The target is a DUF1795 domain-containing protein from Pseudomonadota.

Target sequence: MRKLLASLLSVFSIGAYAATEIKAPVFSLKLNGDWVAEKSDPDQFSYYSKAIDVGLTTSFVRMNAKPSDTERIANKLKEFRLAGENRAASEFNLRMTIADPIVVPFSKGHQVAYFGHDDHGRQFRYVGLVFPDKTINVYAESKTRSQGELEKIFNDLLKGLSFQ

Starting minibinder: MRRLAVFTSRDGNEYSAYFRKIERRGDRVKIEVLLVDPDGIEFIVEAEVPADPSEEELKEGLIEAVRRFARNGPMDDFTPEFKLRR

Backbone model:
């Protein structure tokens, strides 16, 4: 009984302390849960949560653009992302479905958003945020979550996002 | 401003590279590079090279920085081709 209580307290303490935060020059992202870093470069961060079976990749680009440029840059980013998804599908002999890629404004710029799946059961969800001084990419994927589950998880992840 | 290097994407888009800022960190040097696309949009990338780098070490550092930039968008994935200038 006492060993079990001590073990549970240790688990809770470790869990509470293990909250993860991605700190980048132009953004931070607070991650709640069992997120573990897989591979990191100076401008790209990859994490995985075993508990929910979600892979998360974030990245950024620094730039000097005008507010009036953000729509054009977002349209270029959309085409870049679609071309990249199609190249990856061809390279791995996958059939992909990408639904409703859009470019929409937000208060500080324009964003690119889409979701999709492949014929091996992988779901994915993307948002790219284009500000005058930066672009931030957020991408999530799962082989076991449904589209609706991944969408909810992704929206909850974005709540931890803050900008510098 | 003098162009330090030029590279061309797979779609034929020419990017001009300019040194922006150099910062020494012990036996390494961090170089911020301004990349300007054909529309004049300015991007900022970082290369890290040994202190007092050879021409080849500088070239390799710039290629790696551009490769990371190309991976993240908004440009096409490509193998850069460039000439180092004075």
């Amino acid at each position: 009984m006492r060993k079990l209580l001590a073990s549970l307290l240790s688990v809770f303490s470790i869990g509470a302390y293990a909250a993860t935060e991605i700190k980048a020059p132009v953004f931070s992202l607070k991650l709640n849960g069992d997120w573990v870093a897989e591979k990191s470069d100076p401008d790209q961060f990859s994490y995985y949560s075993k508990a929910i079976d979600v892979g998360l990749t974030t990245s950024f680009v620094r730039m000097n653009a005008k507010p009036s440029d953000t729509e054009r840059i977002a349209n270029k980013l959309k085409e870049f992302r679609l071309a990249g998804e199609n190249r990856a599908a061809s390279e791995f002999n996958l059939r992909m479905t990408i639904a409703d890629p859009i470019v929409v404004p937000f208060s500080k710029g324009h964003q690119v958003a889409y979701f999709g799946h492949d014929d091996h059961g992988r779901q994915f969800r993307y948002v790219g945020l284009v500000f005058p001084d930066k672009t931030i990419n957020v991408y999530a994927e799962s082989k076991t979550r449904s589209q609706g589950e991944l969408e909810k998880i992704f929206n909850d992840l974005l709540k931890g996002l803050s900008f510098q | 401003m003098r162009r330090l290097a030029v590279f061309t994407s797979r779609d034929g888009n020419e990017y001009s590279a300019y040194f922006r800022k150099i910062e020494r960190r012990g036996d390494r040097v961090k170089i911020e590079v301004l990349l300007v696309d054909p529309d004049g949009i300015e991007f900022i990338v970082e290369a890290e090279v040994p202190a007092d780098p050879s021409e080849e070490e500088l070239k390799e550092g710039l290629i790696e920085a551009v490769r990371r930039f190309a991976r993240n968008g908004p440009m096409d994935d490509f193998t850069p081709e460039f000439k180092l200038r004075r």

All structures and outcomes here come from a model's prediction and assessment of the interface, not from measurement.

## Variant 1: G73F

Q: What does G73F, in the binder's first helix, do?

A: Computed binding goes down. Glycine only grazes target V61 and F80, whereas phenylalanine rests against target V61 and I73. However, binder R71 leaves target Q44, and binder N72 loses its hydrogen bond to the backbone of target F60. The ring may disturb its neighbours in this setting. The starting sequence remains the working design.

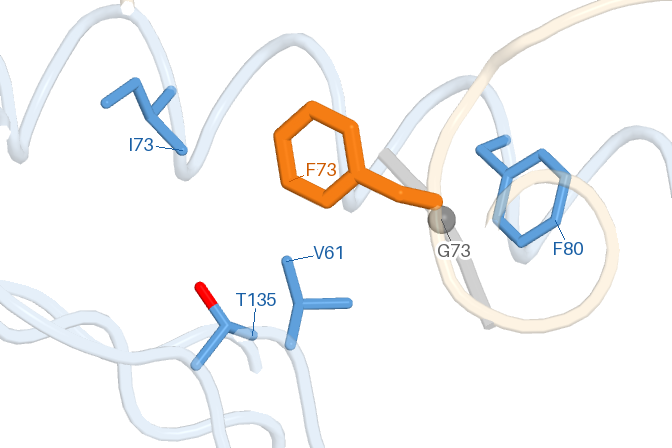
G73F near target V61, I73, F80 and T135, with the old side chain gray, the new one orange and target residues blue. Here and below, any dashes link polar atoms that lie close in one sampled model; some don't hold up in repeat predictions, and the text doesn't count them.

## Variant 2: P74V

Q: How does P74V fare, one position along?

A: It is predicted to boost binding. Proline lies against target K76 and L77; valine keeps only L77, while binder D39 settles against target R72. These contacts offer no clear explanation, though removing proline may relax the helix. P74V enters the working design.

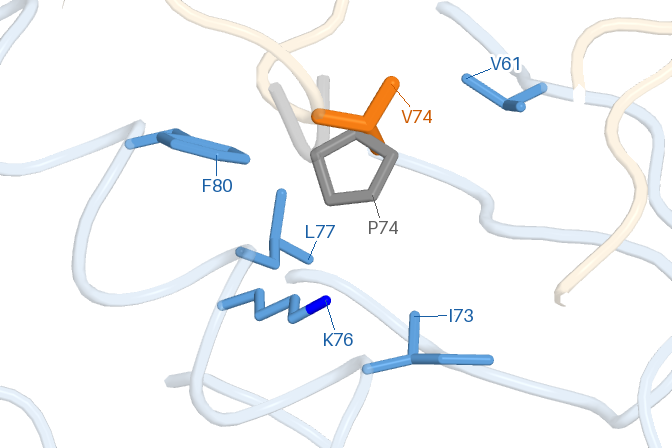
P74V beside target V61, I73, K76, L77 and F80.

## Variant 3: D76F

Q: What follows from D76F, in the binder loop after that helix?

A: A much weaker binder is expected. Aspartate forms a salt bridge with target R87, while phenylalanine finds no lasting partner. Binder N72 also loses a hydrogen bond to target S59. The charge pair probably matters, and D76 stays.

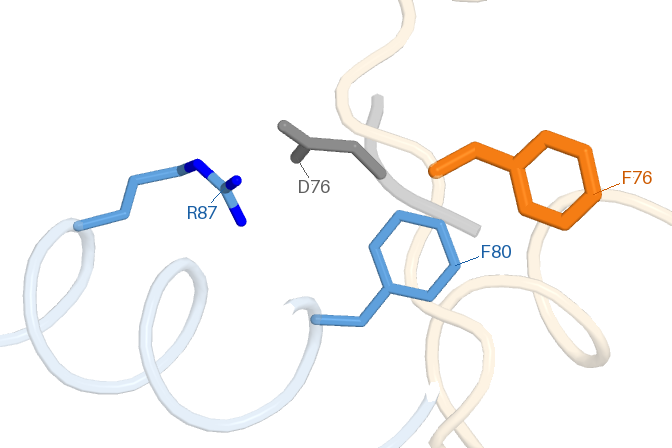
D76F with target F80 and R87.

## Variant 4: R10E/Y15D/E46D

Q: What if the binder takes R10E/Y15D/E46D, in a loop, strand 2 and strand 4 respectively?

A: Computed binding falls sharply, so none is kept. R10E removes a positive charge near target R87 without gaining a partner, position 15 has no steady target contact either way, and D46 preserves the salt bridge to target R62. The contacts neither explain the fall nor single out a replacement.

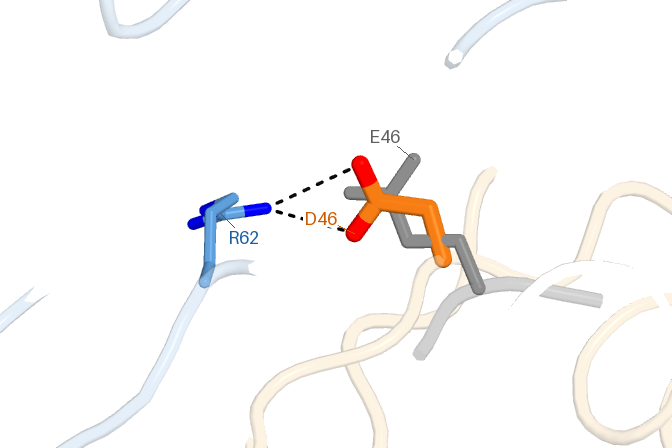
E46D beside target R62.

## Variant 5: E42S

Q: How does the binder respond to E42S in strand 4?

A: The replacement is predicted to diminish binding greatly. E42 pairs backbone to backbone with target N64 and also hydrogen-bonds to it separately. With serine, the model cannot place the binder reliably. Glutamate may help secure this strand pairing, and it is retained.

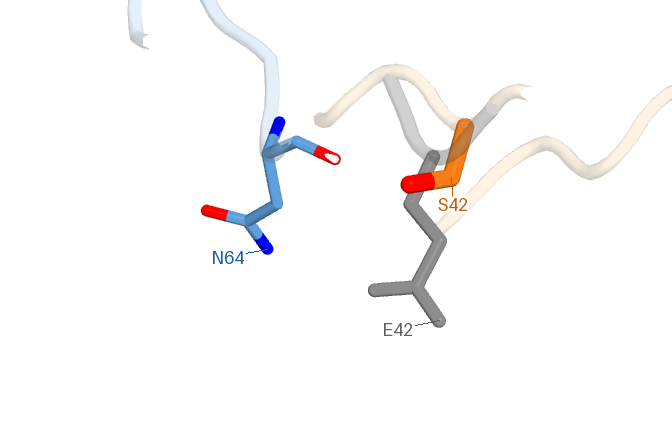
E42S near target N64, with the variant laid onto the earlier pose.

## Variant 6: V74F

Q: What happens with V74F, at the end of the binder's first helix?

A: Computed binding goes up. Valine touches only target L77, while phenylalanine also reaches V61, M63, I73 and T135. The larger ring plausibly fills this mostly hydrophobic patch better, outweighing the lost salt bridge between binder D39 and target R72. The working design now carries F74.

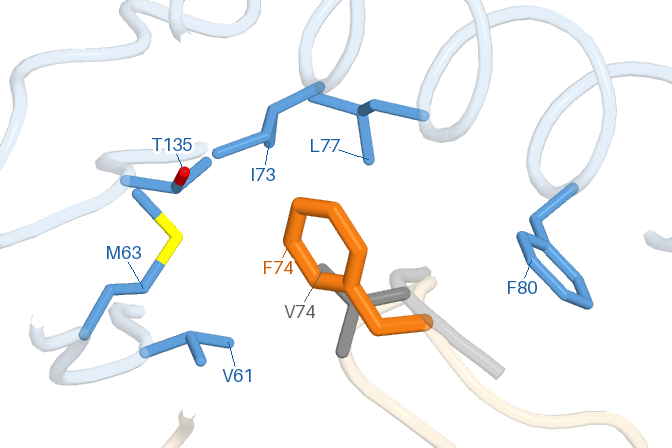
V74F among target V61, M63, I73, L77, F80 and T135.

## Variant 7: I41T

Q: What is the effect of I41T in binder strand 4?

A: Predicted binding is about the same. Isoleucine leans on target R72, I73 and K76. Threonine keeps the I73 contact and hydrogen-bonds to R72, which also regains its salt bridge with binder D39. Polar gains may offset lost packing. The working design keeps I41.

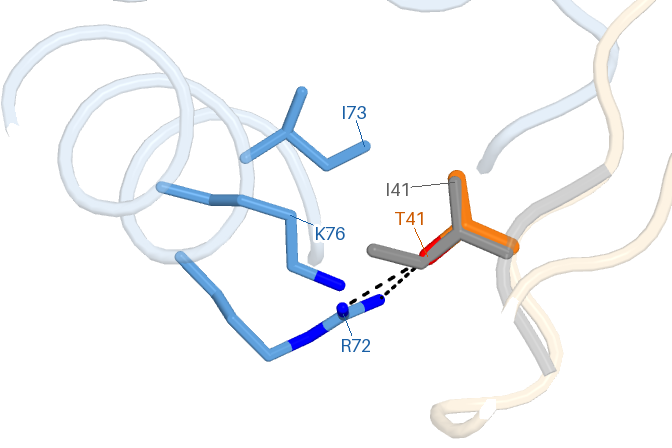
I41T with target R72, I73 and K76.

## Variant 8: I44S

Q: And I44S, further along the same strand?

A: This variant is expected to be a weaker binder. Serine preserves the backbone hydrogen bond with target R62 but loses isoleucine's packing against it, and the salt bridge from binder E32 to that arginine disappears. Isoleucine, which stays, may hold the long arginine side chain in position.

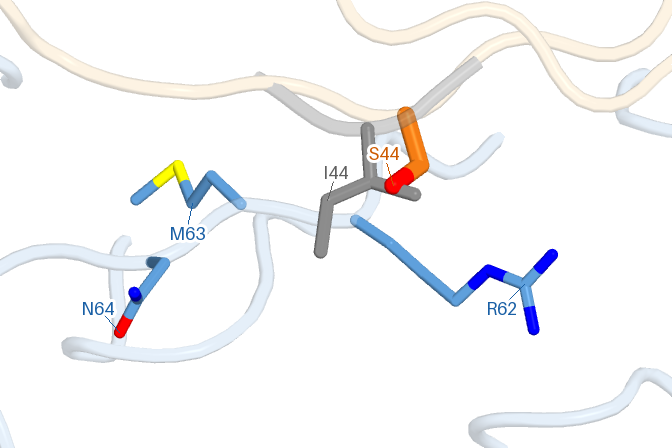
I44S alongside target R62, M63 and N64.

## Variant 9: I41Y/F43D/N72W

Q: What comes of I41Y/F43D/N72W, spanning the binder's strand 4 and first helix?

A: Computed binding drops steeply, and no dependable arrangement emerges. Beforehand, binder I41 touches target R72, I73 and K76, binder F43 covers target V61 and M63, and binder N72 hydrogen-bonds to target D43, S59, F60 and N137. A charge on hydrophobic surface or a bulky ring in a polar site could each hurt, but their effects cannot be separated. All are discarded.

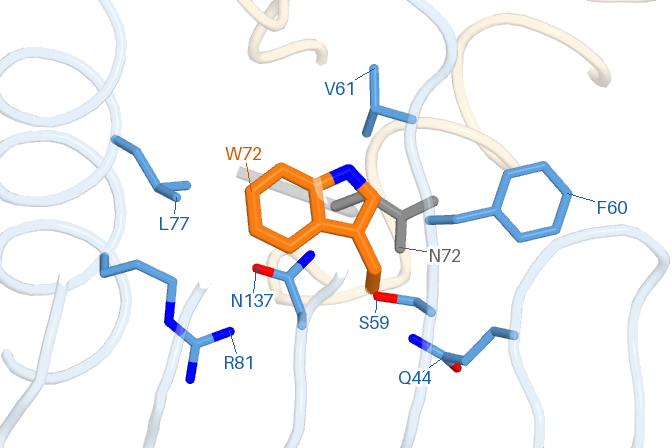
N72W, overlaid on the earlier pose, near target Q44, S59, F60, V61 and N137.

## Variant 10: G73F/M75D/F78Y

Q: How does G73F/M75D/F78Y fare, where the binder's helix runs into a loop?

A: The combination is predicted to boost binding. Where glycine skims target L77 and F80, F73 nestles against target V61, I73 and F80. Binder M75 hardly reaches target F80, whereas D75 forms a salt bridge with target R81, lies against R81 and G84, and makes a backbone hydrogen bond to R87. Binder position 78 has no steady target contact before or after.

All three join the working design, with no individual credit. G73F alone lowers computed binding in the starting design, so its effect may depend on its neighbours, or the other replacements may outweigh it.

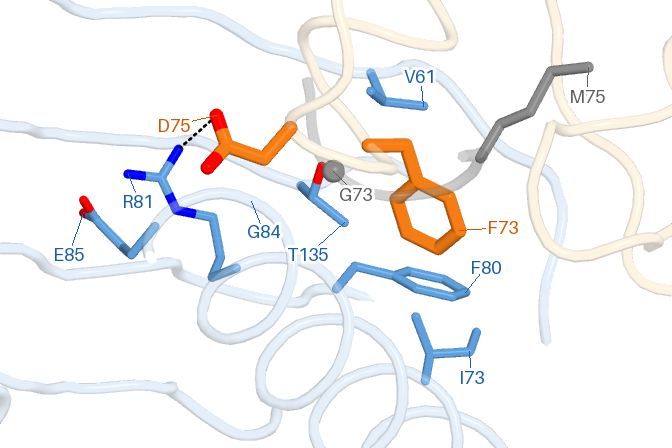
M75D and G73F near target V61, I73, F80, R81 and G84, with the old binder laid onto the new pose.

## Variant 11: D11M

Q: What does D11M do in an early binder loop?

A: Computed binding is essentially unchanged. Aspartate has no regular partner on the target, and methionine reaches target F80. That added contact apparently brings little, and it is not carried forward.

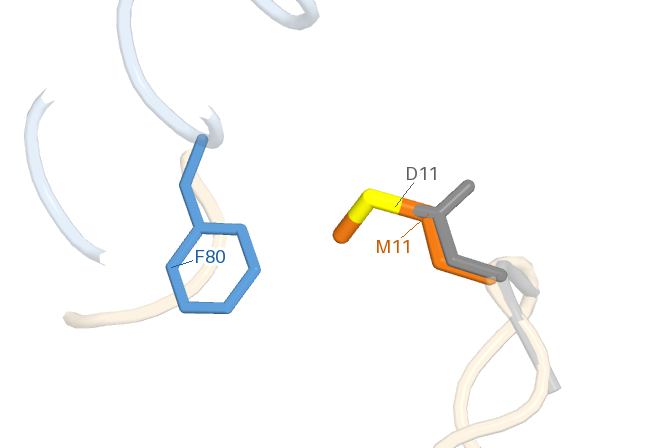
D11M beside target F80.

## Variant 12: D76F

Q: How does D76F behave now that binder D75 sits next door?

A: It is predicted to diminish binding. This time phenylalanine does rest on target G84 and R87, but the salt bridge to R87 is lost, and binder D75 comes away from target G84. Both tests suggest that the arginine is better served by an acid than by a ring. D76 remains.

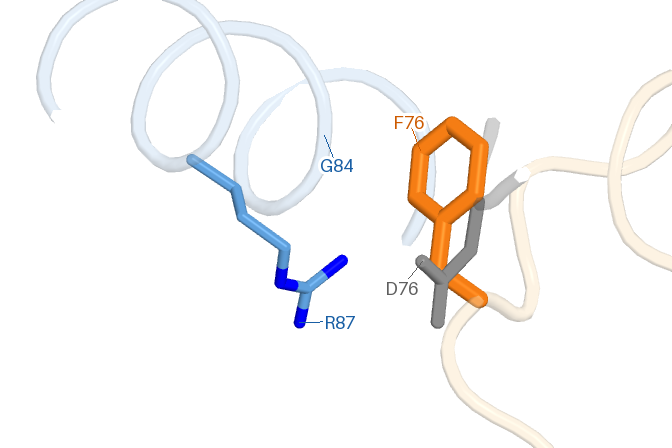
D76F with target G84 and R87.

## Variant 13: E32D/E42V/N72E

Q: What about E32D/E42V/N72E, in the binder's strand 3, strand 4 and first helix?

A: A far weaker binder is expected, with no trustworthy placement on the target. The original residues supply, respectively, a salt bridge to target R62, hydrogen bonds to N64, and hydrogen bonds to D43, F60 and N137. Target D43 might repel the new E72, and losing binder E42 echoes variant 5, but neither cause is isolated. The working design stands.

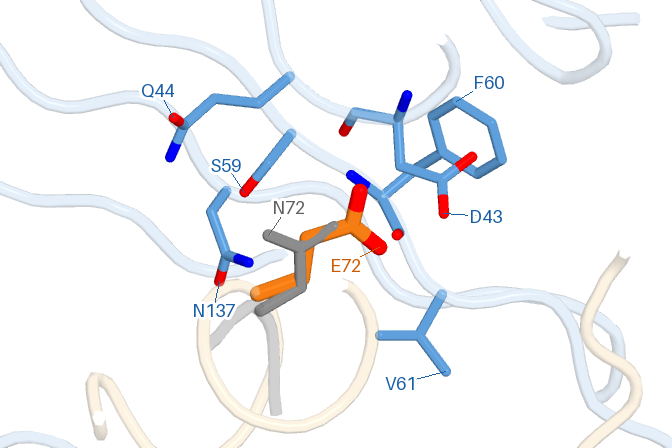
N72E, overlaid on the earlier pose, among target D43, Q44, S59, F60, V61 and N137.

## Variant 14: R71F

Q: What results from R71F in the binder's first helix?

A: Computed binding goes down. Both side chains lie against target Q44, but only arginine can form the salt bridge with target D41. Binder N72 also loses its hydrogen bond to the backbone of target F60. These polar losses probably account for the decline, and R71 is kept.

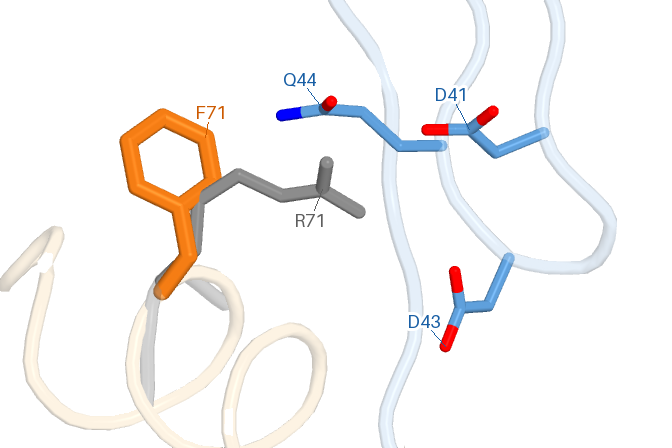
R71F near target D41, D43 and Q44.

## Variant 15: F69M

Q: How does F69M, in the same helix, compare?

A: It is expected to give a weaker binder. Either residue touches target V61, though flexible methionine may cover it less snugly than a ring. Elsewhere, binder D39 trades its salt bridge with target R72 for a backbone hydrogen bond. The cause is uncertain, and F69 stays.

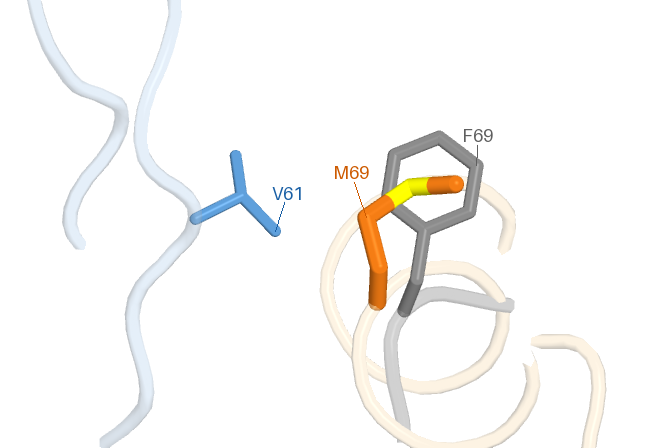
F69M beside target V61.

## Variant 16: D39E/R71Q/D76I

Q: What does D39E/R71Q/D76I do across two binder loops and the first helix?

A: It is predicted to diminish binding substantially and is set aside. E39 retains the salt bridges to target R72 and K76. Q71 hydrogen-bonds to target Q44 but gives up the bridge to D41, while I76 loses the bridge to target R87 and scarcely reaches it. The lost charge pairs are plausible causes, consistent with R71F and D76F, though their shares are unknown.

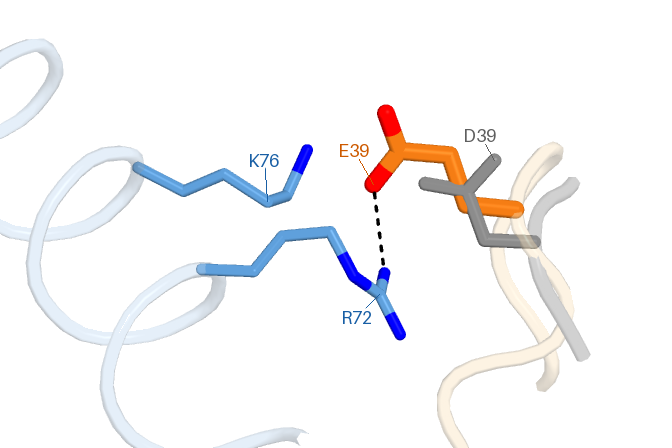
D39E with target R72 and K76.

## What the predictions favor

The best design is variant 10, which differs from the start by G73F/P74F/M75D/F78Y. It is expected to be a much stronger binder than the start, and its interface is modelled with confidence.

Final sequence: MRRLAVFTSRDGNEYSAYFRKIERRGDRVKIEVLLVDPDGIEFIVEAEVPADPSEEELKEGLIEAVRRFARNFFDDDYTPEFKLRR

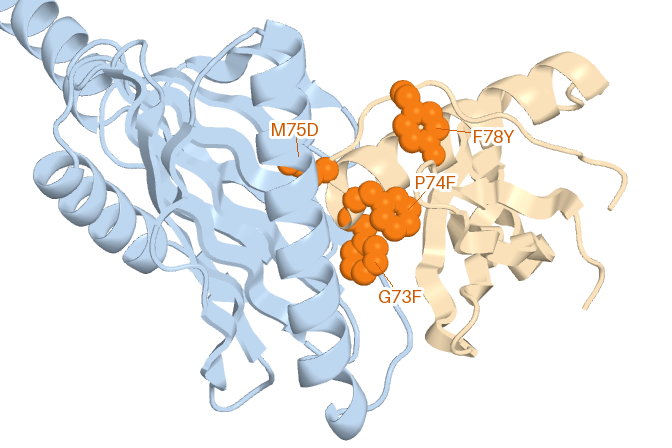
The final complex, with the target pale blue, the binder pale orange and side chains that differ from the start as orange spheres.

The predictions favor a binder strand paired with target R62 and N64, with glutamate at binder position 42 and a hydrophobic side chain at 44. Position 41 accepts isoleucine or threonine. Aromatic binder residues F43, F69, F73 and F74 cover target V61, M63, I73 and F80. In the final model, F73 takes over contacts with target V61 and I73, while F74 rests on F80.

Around this core, they favor complementary charges: binder E32 facing target R62, binder D37 and D39 facing the target's R72/K76 patch, binder R71 facing target D41, and binder D75 and D76 facing target R81 and R87. Binder N72 supplies hydrogen bonds, although it is never replaced alone.

The predictions argue against serine at binder positions 42 or 44, methionine at 69, and trading the salt bridges at 71 or 76 for hydrophobic bulk.